# Editing a minibinder against a FAS1-like dehydratase domain

The binder covered an exposed strand edge and neighbouring helices and loops on a FAS1-like dehydratase domain-containing protein from Sphingomonadales. The strand offered backbone hydrogen bonds, a row of glutamates and several hydrophobic side chains.

Target sequence: MNGVPADVLALIGQPQFAQVSDGMVEAGAIRLFAAAVQDATPAYWADDPAQVVAPPALLSAWNRPVTWNPDGNIGTTGLALHHLIKDKLGLPRAIVTEMESEIAAPIRPGMKVRSEQILVELGEPSTTRLGDGRYWTIRVEYRDHADGVLLGAETLRLFGYGEVGLA

Starting 66-residue minibinder: DFKRQISKIVLTDEQIELIDKIKKGDGPELVEDVTFTLKTNNKEVEVSLKQLLQSSDQFSKLLLAS

Predicted structure:
Amino acid sequence: MNGVPADVLALIGQPQFAQVSDGMVEAGAIRLFAAAVQDATPAYWADDPAQVVAPPALLSAWNRPVTWNPDGNIGTTGLALHHLIKDKLGLPRAIVTEMESEIAAPIRPGMKVRSEQILVELGEPSTTRLGDGRYWTIRVEYRDHADGVLLGAETLRLFGYGEVGLA
Amino acid sequence: DFKRQISKIVLTDEQIELIDKIKKGDGPELVEDVTFTLKTNNKEVEVSLKQLLQSSDQFSKLLLAS
Repeated sequence: MNGVPADVLALIGQPQFAQVSDGMVEAGAIRLFAAAVQDATPAYWADDPAQVVAPPALLSAWNRPVTWNPDGNIGTTGLALHHLIKDKLGLPRAIVTEMESEIAAPIRPGMKVRSEQILVELGEPSTTRLGDGRYWTIRVEYRDHADGVLLGAETLRLFGYGEVGLA
Repeated sequence: DFKRQISKIVLTDEQIELIDKIKKGDGPELVEDVTFTLKTNNKEVEVSLKQLLQSSDQFSKLLLAS
């Protein structure tokens, strides 16, 4: 990978920024979401919490840190690895160009979710309508904190650009 | 047994340029004109950029964050 700092290349495939959710998956939150999008899927509405399964759209929500709390701000939200890559490559702008999500196991009320972020791929220099830059791909894996079982993953492809001095 | 569920969004060049303009502050009203096709195992669903921004989810913040 030409021109890439060695410490960025060393990140490829290495889980970073492990985080355990502050709270748990909640049936009430699932019902509120299902109502908001008018989704009648029976598993979202079950009276017995043991029968409730969270919708795919909420995968990242269970592990999202609050933006404020009485003790002060929680740091960088969500994708600390993304910001690290931007800084190391000197590419101050970035935009998501693709996102894929997968639910690999049922997500149920009472679970605490652990996440880790992985740099999967770093592209060669390329040019798009946004200018010169690079693509990179980040995978965020979400696991049941209790047993380590993979619950799902989000994979984001981003294009970083706007390098200072490339006018 | 549980079946894996996969969904994907791929932005077109036009959508990417529009989002870039919005992030630079050049056209906040344009959020109503952008839609995406979310492809799932079972169906395709159209979602709007306005809906994503209002959700305040991690994807929306990353999509429009610097």

All structures and changes in binding were computed, and none was measured. Each trial was compared with the parent sequence, meaning the best design up to that point.

## The paired strand and its flanks

In trial 1, under p.Val10Ala + p.Leu62Val, predicted binding was essentially unaffected, and the parent sequence stayed. The smaller Ala10 only grazed target Glu98, against which valine had packed, while Val62 kept target Val96 and added Met99.

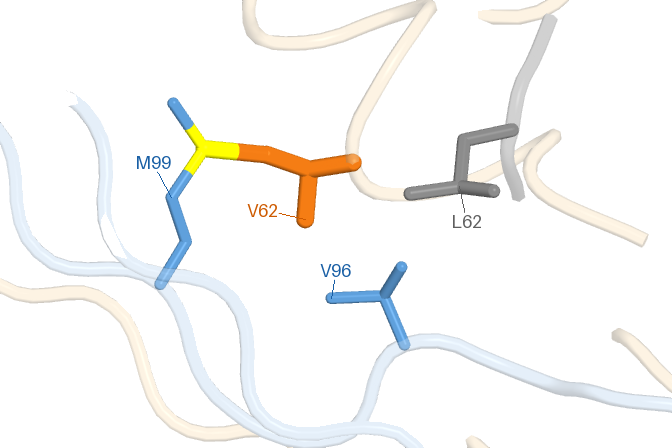
Edit p.Leu62Val near target Val96 and Met99, with the old binder overlaid on the new pose (old side chain gray, new orange, target residues blue). Each close-up shows one of several predicted models, with close polar atoms joined by dashes; the text counts only contacts that most of the models share.

Relative to the parent sequence, p.Ser7Ala + p.Lys23Gln + p.Ser55Gln + p.Gln58Ala strengthened the predicted association in trial 2 and was carried forward. Ala7 gave up a hydrogen bond to target Ser101 but kept the backbone pairing and settled against Pro56 and Ala57, nonpolar neighbours suited to a methyl group. Gln23 still bonded to the target's Ala94 backbone, Gln55 reached that of Ala36, and Ala58 met target Ala61. No single edit could be credited.

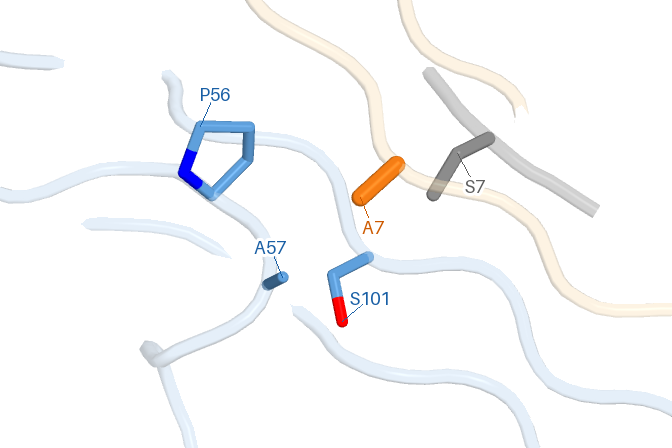
Edit p.Ser7Ala beside target Pro56, Ala57 and Ser101.

In trial 3, p.Phe2Val + p.Gln5Thr + p.Val10Asn + p.Glu17Asp within the binding region strongly disfavored predicted binding and was discarded. The variant could not be placed reliably. Shortening Phe2, which had covered target Ile103 through Pro106, or Glu17, which had paired with target Arg129, may have contributed.

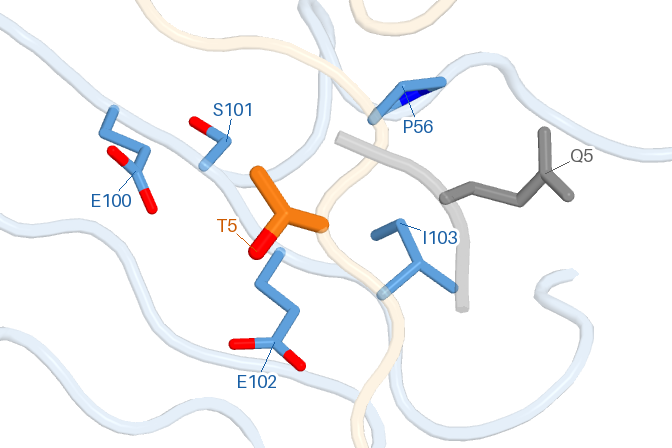
Edit p.Gln5Thr overlaid on the earlier pose, with target Pro56 and Glu100 through Ile103.

Under p.Lys8Arg + p.Ile16Leu + p.Lys43Val + p.Ser66Asn in trial 4, modelled binding was worse, and the edits were dropped. Arg8 formed salt bridges with target Glu98 as well as Glu100, Val43 rested on target Asp39, and Asn66 bonded to the target's Ala94 backbone. Leu16, however, lost target Leu130, suggesting that added polar contacts might not repay poorer hydrophobic fit.

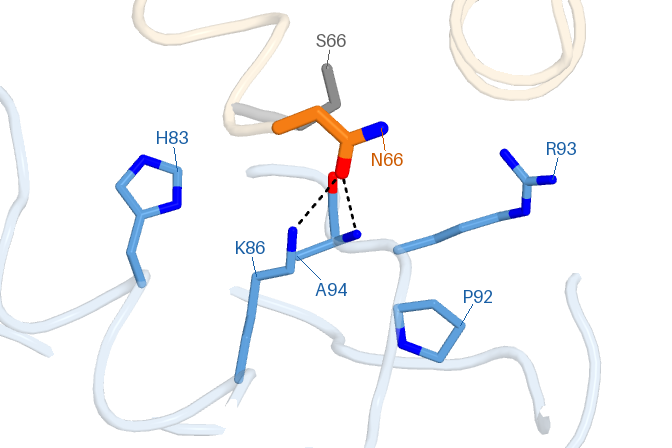
Edit p.Ser66Asn among target His83, Lys86, Pro92, Arg93 and Ala94.

## The target's helical face and strand edge

Relative to the parent sequence, p.Lys43Ser + p.Leu52Ile greatly weakened the computed association in trial 5 and was rejected. Leu52 had packed against target Phe33, whereas Lys43 had only brushed target Gln38 and Asp39. Isoleucine branches nearer the backbone and may have fitted the helix less well, but no dependable structure showed the cause.

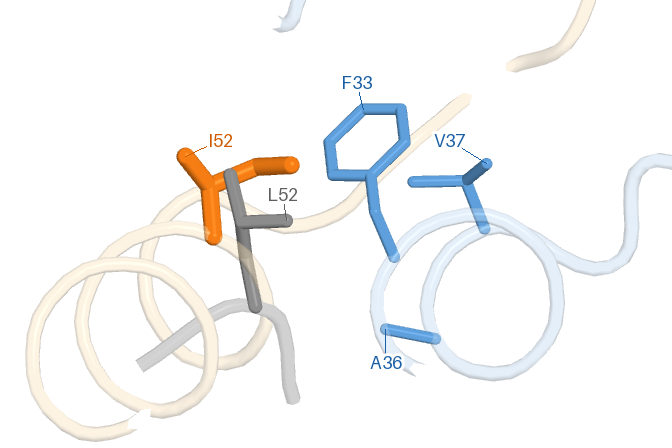
Edit p.Leu52Ile near target Phe33, Ala36 and Val37.

In trial 6, p.Gln5Arg + p.Leu11Arg + p.Glu17Asn at the interface strongly disfavored predicted binding and was not kept. The binder's position became uncertain. Gln5 and Leu11 had paired through their backbones with target Ile103 and Thr97, so both ends of the pairing were altered, while Asn17 removed the charge facing target Arg129.

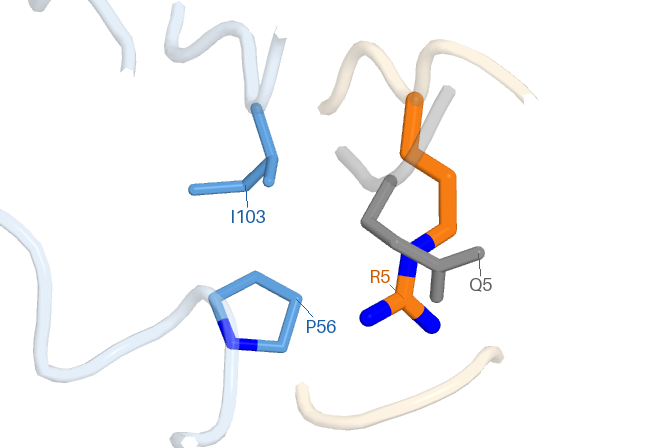
Edit p.Gln5Arg with target Pro56 and Ile103.

Under p.Arg4Phe + p.Ala7Ser in trial 7, predicted binding was worse, and the parent sequence stood. No trustworthy pose emerged. Phenylalanine could not reproduce the salt bridge from Arg4 to target Glu102, and serine returned a hydroxyl to the site beside target Pro56 and Ala57. Either might have mattered.

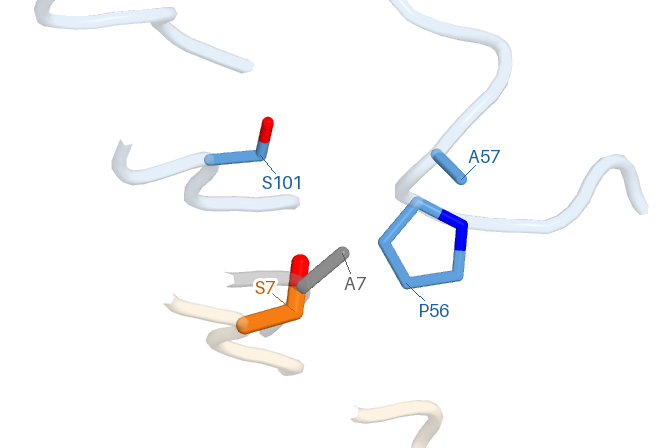
Edit p.Ala7Ser beside target Pro56, Ala57 and Ser101.

## The binder's first helix and surrounding contacts

Compared with the parent sequence, p.Asp20Tyr + p.Ala58Leu weakened the modelled association in trial 8 and was set aside. Asp20 had hydrogen-bonded to target Tyr161 and touched Leu130, while Ala58 had lain against target Ala61. Both replacements were bulkier, making crowding plausible, although the complex was too uncertain to show it.

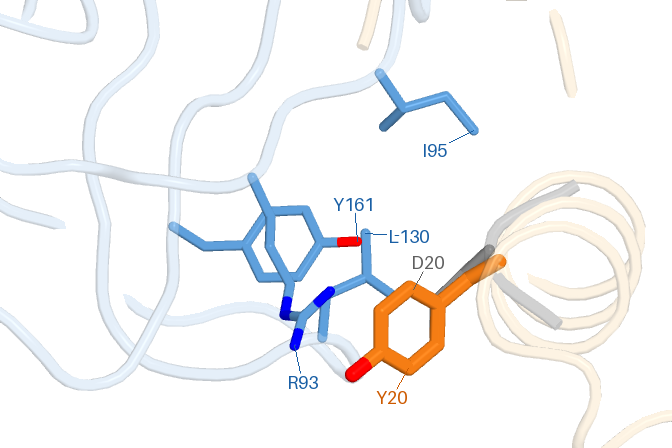
Edit p.Asp20Tyr among target Arg93, Ile95, Leu130 and Tyr161.

In trial 9, p.Phe2Leu + p.Glu17Gln within the binding region favored predicted binding and entered the parent sequence. Leu2 made no stable contact in place of phenylalanine's packing, and Gln17 exchanged the salt bridge with target Arg129 for a hydrogen bond. These local changes did not explain the gain. Elsewhere, binder Lys43 bonded to the target's Gln38 backbone, and binder Asp57 packed against target Arg64.

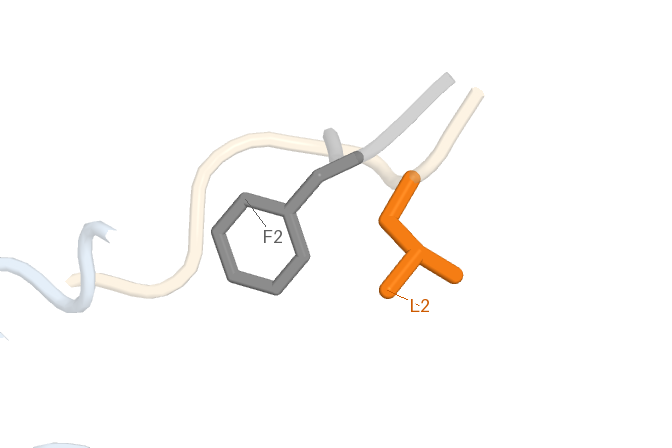
Edit p.Phe2Leu, with the old binder overlaid on the new pose and no target residue near enough to draw.

Under p.Ile9Val + p.Ile16Leu + p.Ser60Gln in trial 10, computed binding was far worse, and the edits were discarded. Val9 kept its backbone bond to target Met99 but lost the packing, and Leu16 again lost target Leu130. Gln60 gained a hydrogen bond to target Arg64, while its binder neighbour Phe59 left target Ala57. Reduced hydrophobic packing was a possible cause.

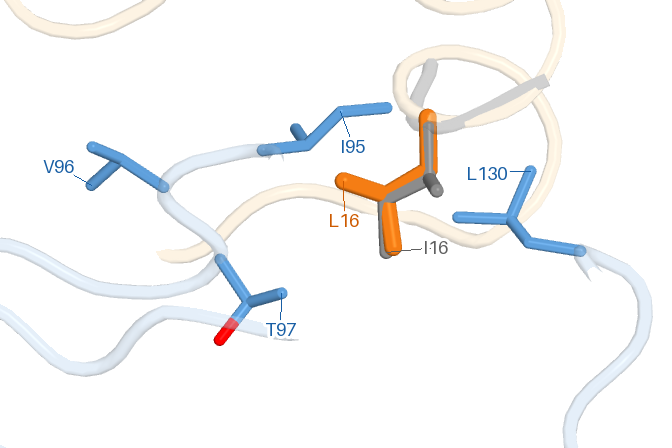
Edit p.Ile16Leu near target Ile95, Val96, Thr97 and Leu130.

## The binder's terminal loops and paired strand

Relative to the parent sequence, p.Lys61Glu + p.Leu64Asp strengthened the predicted association in trial 11 and was retained. Lys61 had paired with target Glu154. Glu61 instead formed a salt bridge with target Arg64, bonded to target Ser60 and packed against Leu79 and Met99, perhaps offsetting the nearby like charge of Glu154. Asp64 traded packing on target Leu79 and His82 for a bond from its own backbone to His83.

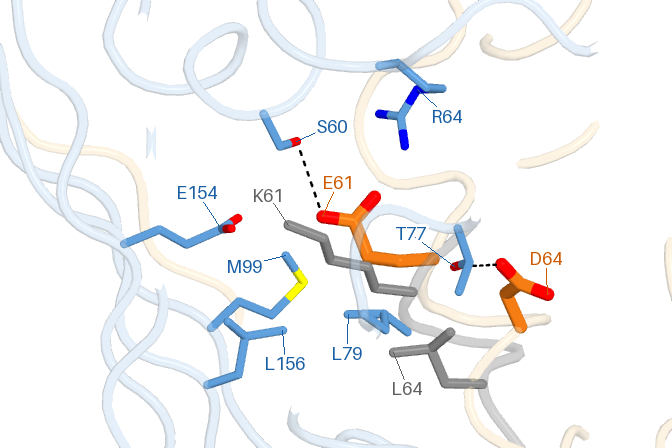
Edits p.Lys61Glu + p.Leu64Asp with target Ser60, Arg64, Leu79, Met99 and Glu154.

In trial 12, p.Leu2Phe + p.Gln51Arg + p.Leu52Val at the interface favored modelled binding and was carried forward. The restored Phe2 lay across target Val53 and Ile103 through Pro106, a nonpolar patch suited to a broad ring. Arg51 only skimmed target Ala35, Ala36 and Gln38, and Val52 preserved contact with target Phe33. Because valine also branches near the backbone, branching alone seemed unlikely to explain trial 5.

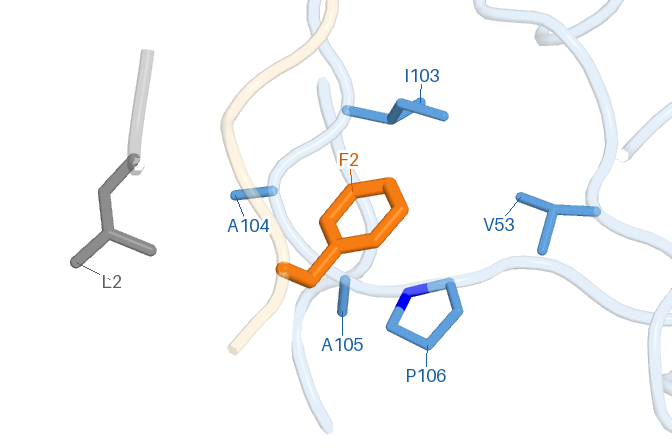
Edit p.Leu2Phe with target Val53 and Ile103 through Pro106, the old binder overlaid on the new pose.

Under p.Ile9Val + p.Ser60Gln in trial 13, predicted binding was far worse, and the pair was rejected. Ile9 had paired with the target's Met99 backbone, and binder Ser60 had hydrogen-bonded to target Arg64. The variant had no reliable placement, but this time a large loss arose without any edit at position 16.

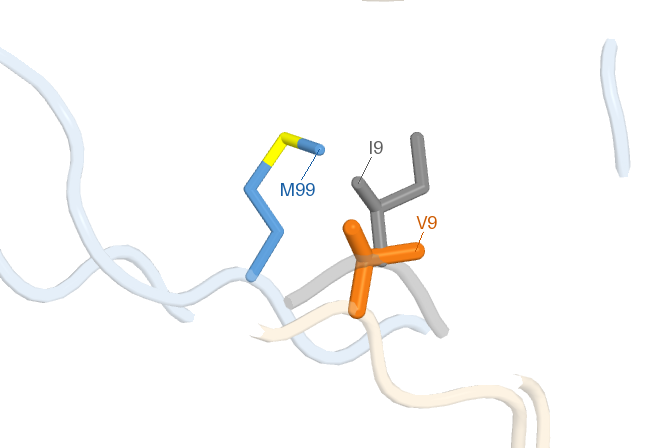
Edit p.Ile9Val beside target Met99.

Relative to the parent sequence, p.Lys8Arg + p.Ile9Val did not appreciably alter the computed association in trial 14 and was not adopted. Arg8 added a salt bridge to target Glu98, and Val9 maintained backbone pairing with target Met99. This pointed to Gln60 as the likelier liability in trials 10 and 13, unless Arg8 masked a cost of valine.

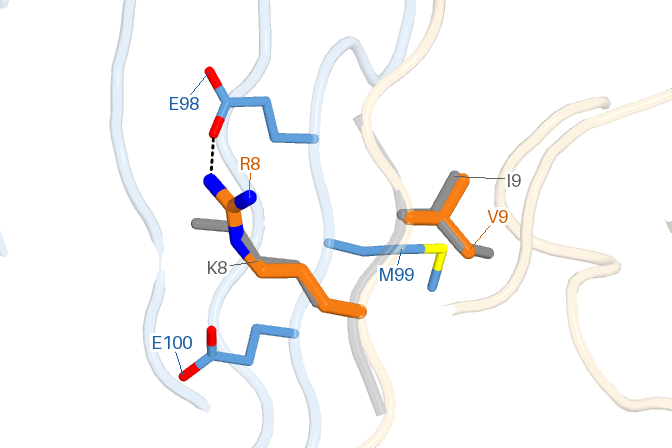
Edits p.Lys8Arg + p.Ile9Val along target Glu98, Met99 and Glu100.

In trial 15, p.Arg4Tyr + p.Asp64Thr within the binding region strongly disfavored predicted binding and was dropped. Tyr4 replaced the salt bridge to target Glu102 with a hydrogen bond, and Thr64 lost the link to target His83. Loosening at either end of the binder could have been responsible.

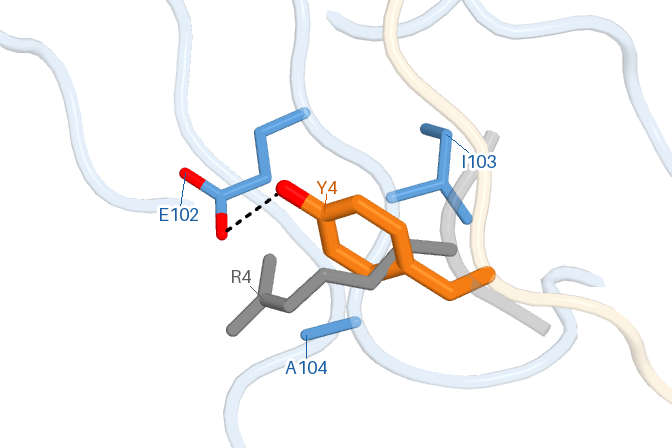
Edit p.Arg4Tyr near target Glu102, Ile103 and Ala104.

Under p.Gln5Glu + p.Lys8Arg + p.Gln17Glu + p.Ser66Asn in trial 16, modelled binding was about the same, and the parent sequence remained. Glu5 kept glutamine's contacts, Arg8 and Glu17 added salt bridges to target Glu98 and Arg129 respectively, and Asn66 added packing on target Arg93. The extra charge pairs brought no evident net benefit.

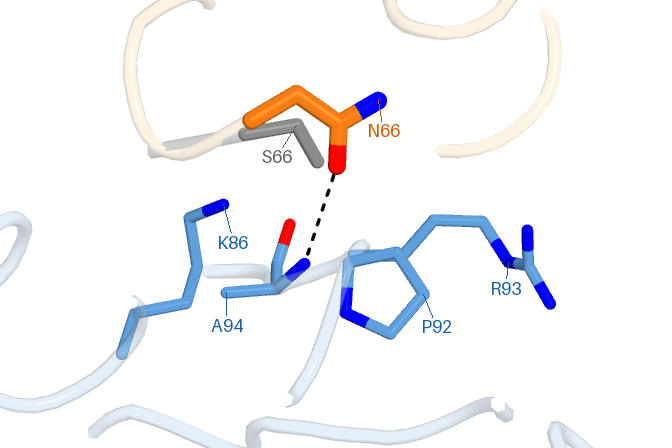
Edit p.Ser66Asn with target Lys86, Pro92, Arg93 and Ala94.

## The whole interface

The best design came from trial 12, building on trials 2, 9 and 11, and was predicted to bind far better than the start, with a confidently modelled interface.

Final sequence: DFKRQIAKIVLTDEQIQLIDKIQKGDGPELVEDVTFTLKTNNKEVEVSLKRVLQQSDAFSELLDAS

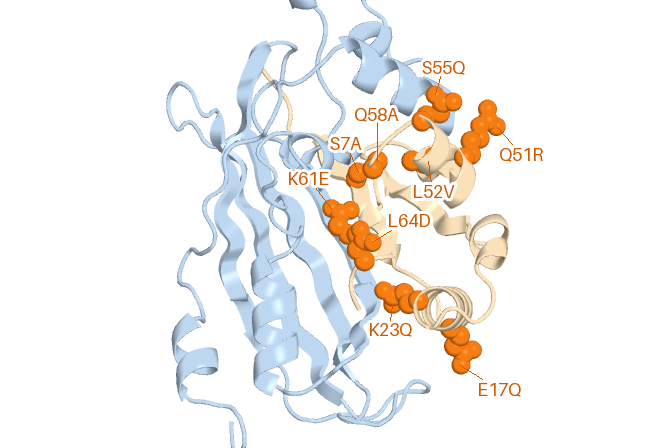
The final complex, with the target pale blue, the binder pale orange and side chains differing from the start as orange spheres.

The predictions favored a binder whose positions 5, 7, 9 and 11 paired with the target's strand backbone, flanked by hydrophobic contacts: Phe2 near target Pro106, a small Ala7 against target Pro56, Ile16 reaching target Leu130, and valine or leucine at 52 on target Phe33. Favored polar partners were Arg4 for target Glu102, glutamine or glutamate at 17 for Arg129, Asp20 for Tyr161, and binder Ser60 and Glu61 for Arg64, with the backbone of binder Asp64 meeting target His83.

Because edits always came in groups, these preferences remained inferences. The predictions argued against aromatics at binder position 4, leucine at 16, shorter side chains at 17, added bulk at 20 and 58 together, and glutamine at 60. They gave no reason to add salt bridges for their own sake.